Client: My target is a nucleotidyltransferase domain-containing protein from Actinomycetes, possibly just one domain of it: MTQTEIARRTGRSQPEISRLLRFRGTTPLARRLRNHRDEVIAQVAATGGSRVRVFGSVSTGGEHEGSDIDLLIRAAPGTGLLEIFRLELRLSELLGTGVDVVPDDSIRPSMRRRVLSEAALL

The starting design is a 66-residue minibinder: MREFLERKIARYLRRSYGLDPEVARAVAREFLDVVERDGVDDFDASLRRFIRDNLPEFERRVRRRR

How does it sit?

Consultant: All structures and binding effects here come from computation, not measurement. On binder helix 1, Phe4, Lys8, Ile9 and Tyr12 cover the target's Leu81, Phe85, Glu88 and Leu89, while Arg11 and Arg15 reach acidic target residues. On helix 3, Phe43 and Asp44 sit around target Leu81.

Client: Binder Arg11 forms a salt bridge with target Asp100, and Phe43 rests on target Leu81 and Leu82. Does R11M+F43V hurt or help binding?

Consultant: It's predicted to hurt badly. Met11 only grazes Asp100, Val43 keeps just Leu82, and binder Phe4 leaves target Phe85. Thinner hydrophobic packing may be responsible, though neither swap is isolated.

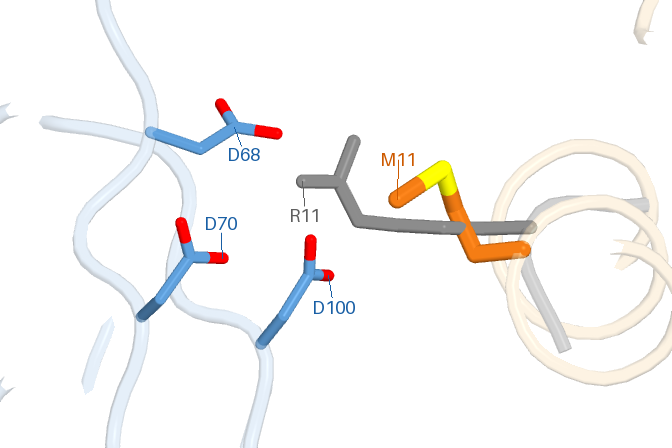
R11M near target Asp68, Asp70 and Asp100, with the old side chain gray, the new one orange and target residues blue. Each close-up shows one of several predicted models, with close polar atoms joined by dashes; only those that persist from model to model count as bonds in the text.

Client: Arg15 pairs with target Asp70 and Asp100 and touches Val102 and Arg108; Tyr17 has no steady contact. How would R15Q+Y17V fare against the current lead, still the starting design?

Consultant: Likely worse. Both new residues merely brush the target. Glutamine probably gives up the salt bridges without offering much packing in exchange.

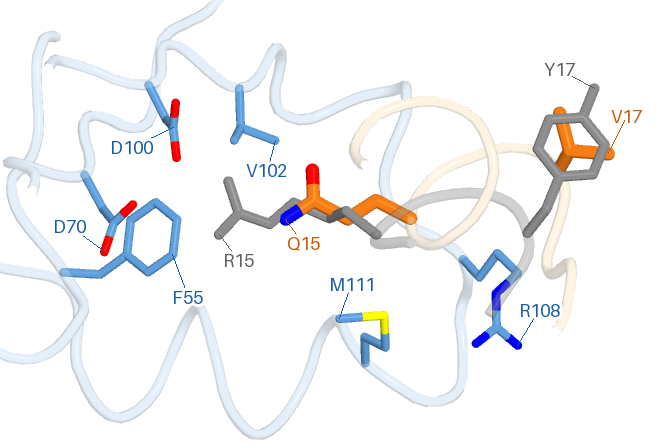
R15Q+Y17V with target Phe55, Asp70, Asp100, Val102, Arg108 and Met111.

Client: Ser16 skims target Ser106 and Arg108. Asp44 lies against target Gly80 and Leu81, hydrogen-bonding to the latter's backbone. How is binding affected by S16H+D44S?

Consultant: Very negatively, in the prediction. His16 gains a hydrogen bond to Ser106's backbone, but Ser44 hardly reaches Leu81. Aspartate suits the exposed backbone at a helix's start, so losing it may be the cost.

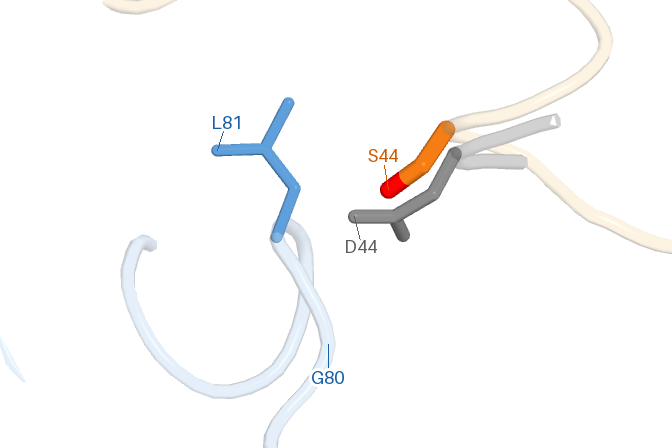
D44S with target Gly80 and Leu81.

Client: Arg14 lightly touches target Arg108, and Leu47 target Leu81. Does R14E+L47F strengthen, weaken or preserve binding?

Consultant: It weakens it greatly, by this estimate. Yet Phe47 packs against Leu81, Glu14 grazes target Met111, and binder Ser16 bonds to target Ser106. The contacts don't explain the drop.

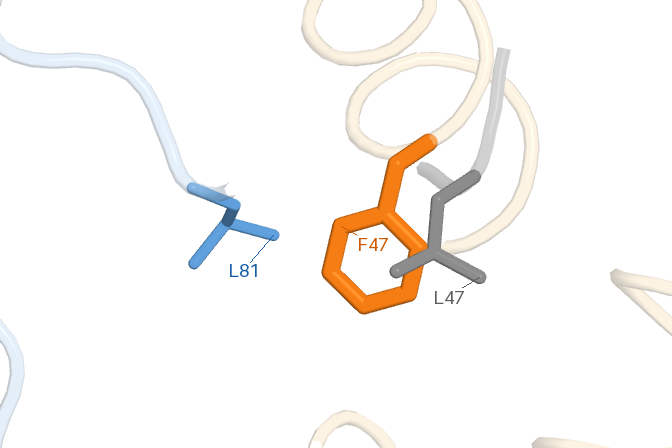
L47F with target Leu81.

Client: Tyr12 leans on target Leu81, while Arg66 has no lasting contact. Does Y12H+R66Q hurt or help?

Consultant: It's predicted to help, and this variant becomes the current lead. His12 keeps a ring against Leu81 and Gln66 stays clear of the target, so the contacts offer no obvious reason.

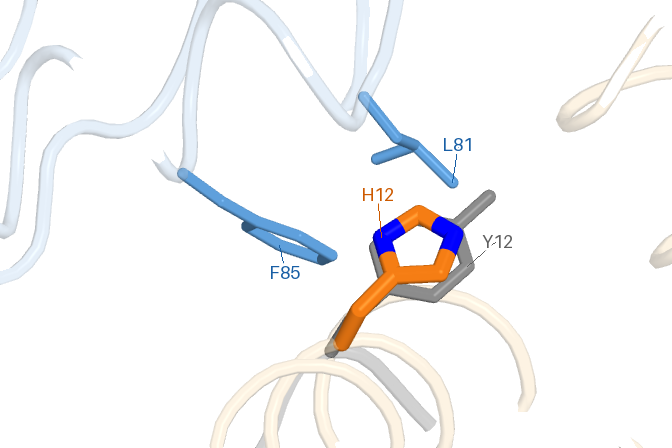
Y12H with target Leu81 and Phe85.

Client: Arg15 holds target Asp70, Asp100 and Val102, and Tyr17 now brushes target Arg108. How would R15K+Y17R fare?

Consultant: Likely worse than the current lead. Binder His12 picks up target Phe85, but Lys15 keeps only Asp70, and Arg17 just skims Arg108. Positive charge alone seems insufficient at position 15.

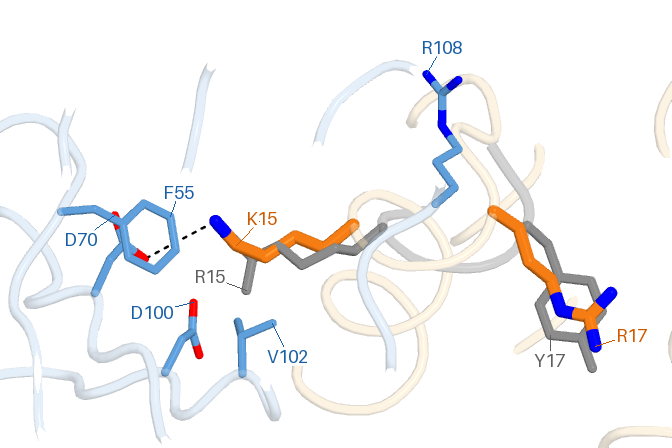
R15K+Y17R with target Phe55, Asp70, Asp100, Val102 and Arg108.

Client: Phe4 covers target Phe85 and Leu89; Ser16 sits lightly by target Ser106 and Arg108. What does F4D+S16W do to binding?

Consultant: Predicted binding falls steeply. Asp4 retains only Leu89, Trp16 meets Arg108, and neighbouring contacts rearrange. A charge on that hydrophobic patch is plausibly costly, though tryptophan's bulk could contribute.

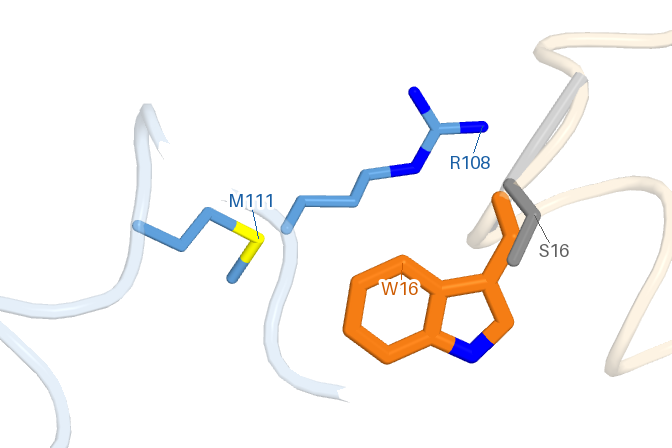
S16W with target Arg108 and Met111, the old binder laid onto the new pose.

Client: Ile9 contacts target Phe85, Arg15 has its salt bridges and target Val102, and Ile51 and Phe58 make no steady contact. What's your estimate for I9T+R15Y+I51V+F58V?

Consultant: Stronger predicted binding, making this the current lead. Tyr15 packs against target Phe55, Val102 and Met111, with a backbone-to-backbone hydrogen bond to Arg108. Thr9 eases off Phe85, binder Phe43 gains it, and both valines stay away. An aromatic ring may suit this hydrophobic site better than a charge, but the four swaps share the credit.

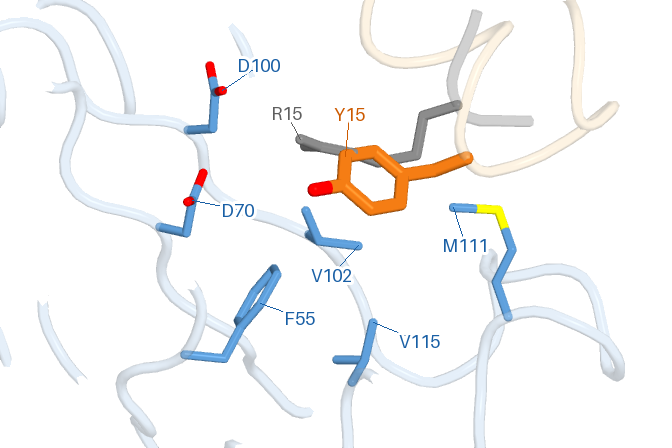
R15Y with target Phe55, Asp70, Asp100, Val102, Met111 and Val115.

Client: Arg11 now pairs with target Asp70 and Asp100, and Tyr17 grazes target Arg108. Does R11H+Y17E hurt or help?

Consultant: Neither, by prediction, so the current lead stays. His11 hydrogen-bonds to Asp100 and Glu17 forms a salt bridge with Arg108, while binder Ser16 loses a bond to target Ser106. Gains and losses may cancel.

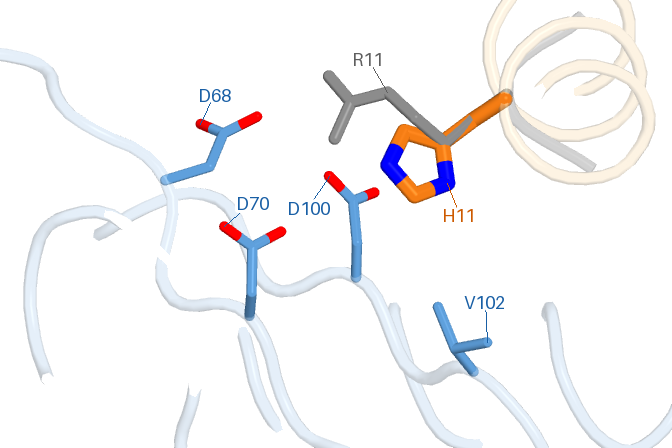
R11H with target Asp68, Asp70, Asp100 and Val102.

Client: With Arg11 on those same aspartates and Ser16 bonded to target Ser106's backbone, how would R11V+S16A fare?

Consultant: Likely better, and it becomes the current lead. Val11 rests against Asp100, and Ala16 just brushes Ser106 and Arg108. The lost polar bonds appear dispensable, perhaps being exposed to water. Alanine also favors helices, but the contacts don't explain the gain.

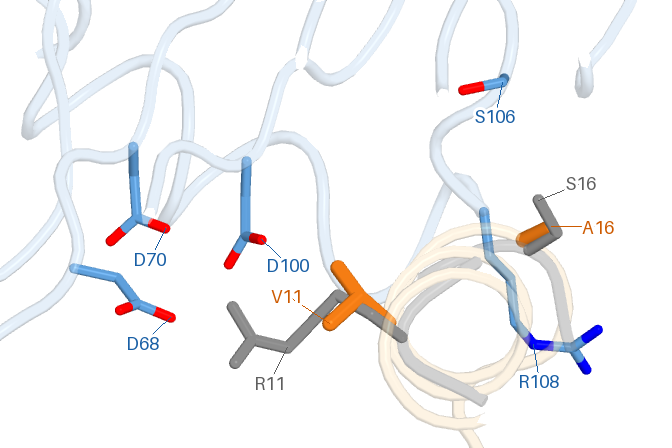
R11V+S16A with target Asp68, Asp70, Asp100, Ser106 and Arg108.

Client: Tyr17 skims target Arg108, and Phe43 spans target Leu81, Leu82 and Phe85. How does Y17H+F43I affect binding?

Consultant: Negatively, as modelled. His17's backbone bonds to Arg108, but Ile43 keeps only Leu82, and binder Phe4 loses Phe85. That echoes F43V, suggesting that a shorter, branched side chain can't replace the ring.

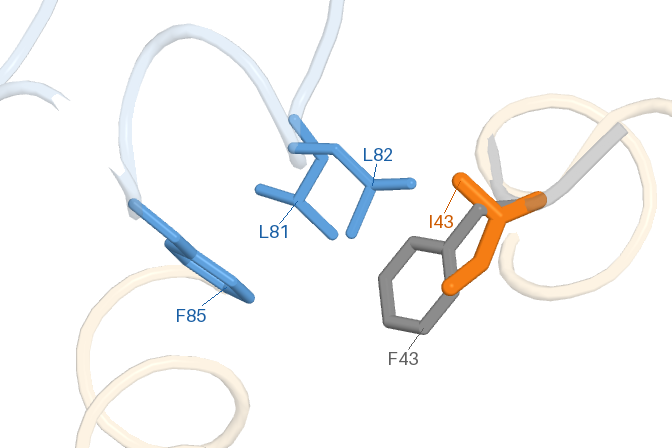
F43I with target Leu81, Leu82 and Phe85.

Client: Lys8 touches target Phe85, pairs with Glu88 and Asp100, and bonds to Val99's backbone. Ala16 and Tyr17 graze the target, and Asp44 holds target Gly80 and Leu81. Does K8D+A16V+Y17W+D44E strengthen, weaken or preserve binding?

Consultant: It weakens it sharply, by this estimate, and no reliable binding arrangement emerges. Asp8 would face two acidic residues, so repulsion is plausible, but any of the swaps could contribute.

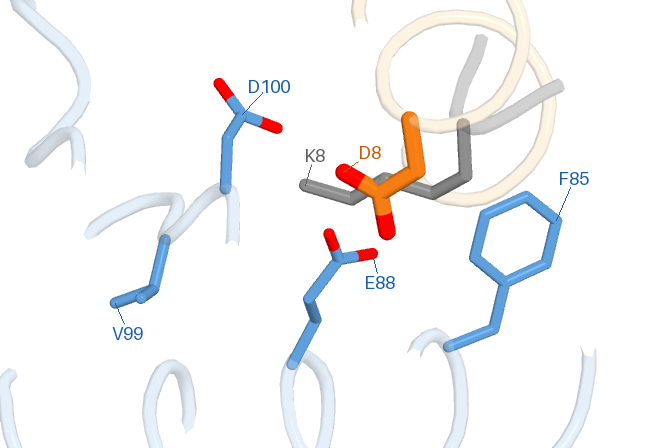
K8D with target Phe85, Glu88, Val99 and Asp100.

Client: Gly18, in a loop, brushes target Arg108 and Met111, and Leu47 brushes target Leu81. Does G18M+L47W hurt or help?

Consultant: It's expected to hurt considerably, although Met18 packs against Arg108, Trp47 against Leu81, and binder Arg7 gains a salt bridge with target Asp100. Those contacts don't explain it; the loop may need glycine's flexibility, or position 47 may lack room.

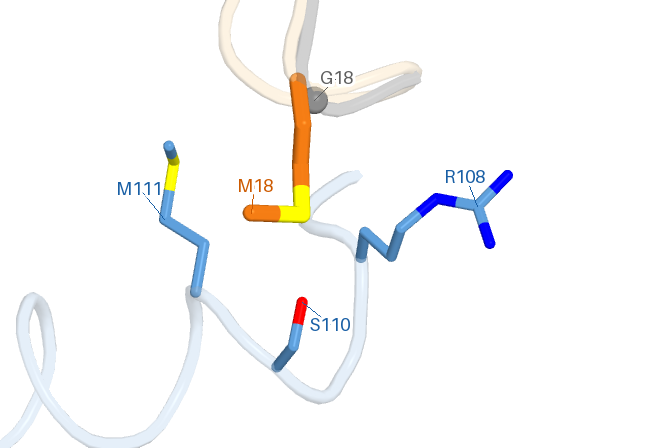
G18M with target Arg108, Ser110 and Met111.

Client: Ala16 lies near target Ser106 and Arg108, and Asp44 bonds to target Leu81's backbone. How would A16P+D44A fare?

Consultant: Likely far worse than the current lead. Pro16 meets Ser106 and binder His12 gains hydrogen bonds, but Ala44 loses the backbone bond and binder Phe4 leaves target Phe85. Both that lost bond and proline's disruption of a helix are suspects.

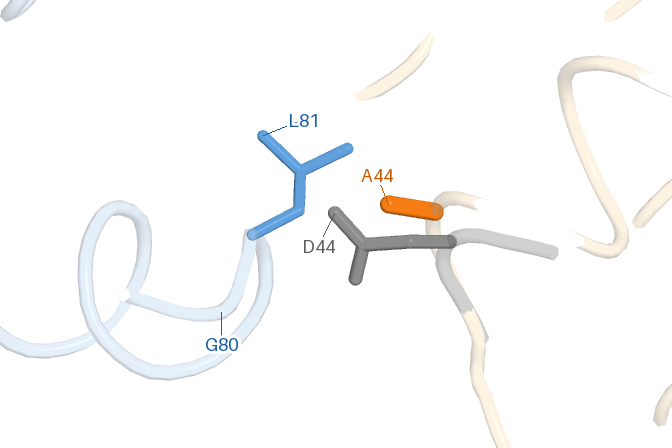
D44A with target Gly80 and Leu81.

Client: Arg14 and Ala16 touch the target lightly, Tyr15 sits among target Phe55, Val102, Met111 and Val115, and Asp44 holds target Gly80 and Leu81. How is binding affected by R14A+Y15K+A16S+D44I?

Consultant: Very negatively, by prediction, with no trustworthy placement of the binder. Removing the ring at 15 and the carboxylate at 44 probably loosens both helices' grip.

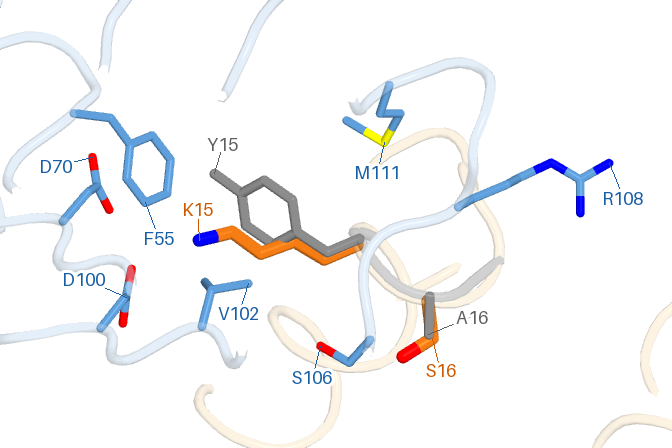
Y15K+A16S laid onto the earlier design's pose, with target Phe55, Asp70, Asp100, Val102, Ser106, Arg108 and Met111.

Client: Ala26, Pro56, Val58 and Arg65 have no steady target contact. What's your estimate for A26V+P56G+V58I+R65A?

Consultant: Predicted binding is preserved, and the current lead stays. The new residues are also off the interface, which probably explains the tolerance.

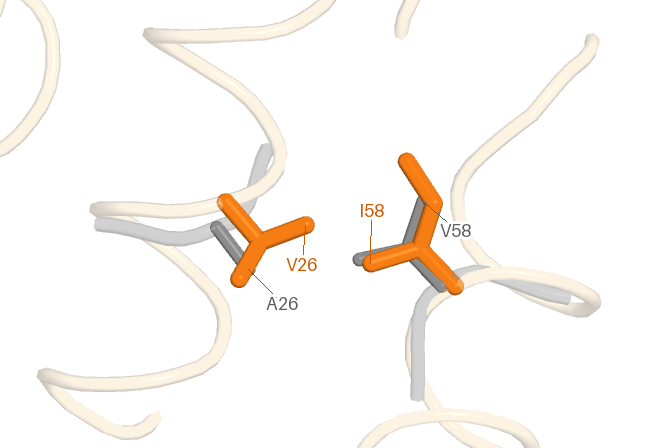
A26V+V58I, with no target residue close enough to draw.

Client: Which design comes out best overall?

Consultant: The one carrying I9T+R11V+Y12H+R15Y+S16A+I51V+F58V+R66Q. It's predicted to bind far better than the start, with a confidently modelled interface: MREFLERKTAVHLRYAYGLDPEVARAVAREFLDVVERDGVDDFDASLRRFVRDNLPEVERRVRRRQ

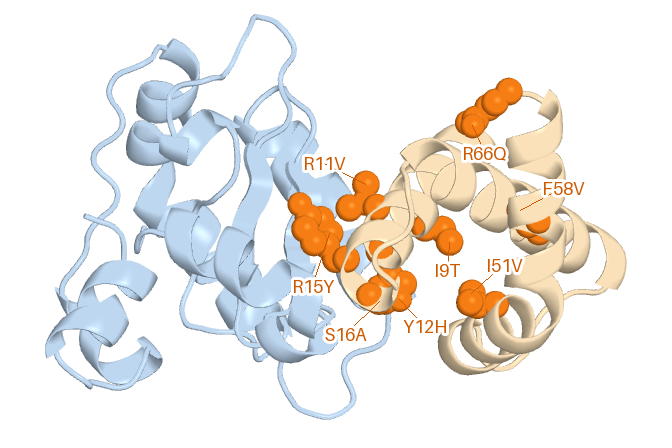
The final complex, target pale blue and binder pale orange, with side chains that differ from the start as orange spheres.

Client: So what does this target want from a binder?

Consultant: The predictions favor hydrophobic cover for target Leu81, Leu82, Phe85 and Leu89, supplied by binder Phe4, Leu5 and Phe43, with His12 alongside. They favor an aromatic ring at binder position 15, against target Phe55, Val102, Met111 and Val115. The key polar contacts appear to be binder Lys8 with target Glu88, Asp100 and Val99, and binder Asp44 with target Leu81's backbone. Position 11 needs no charge, and small alanine suits 16.

Swaps always came in groups, so individual blame is inferred. Still, the predictions argue against acids at binder positions 4 and 8, shrinking Phe43, replacing Asp44 or Gly18, glutamine or lysine at 15, bulk or proline at 16, and large rings at 47.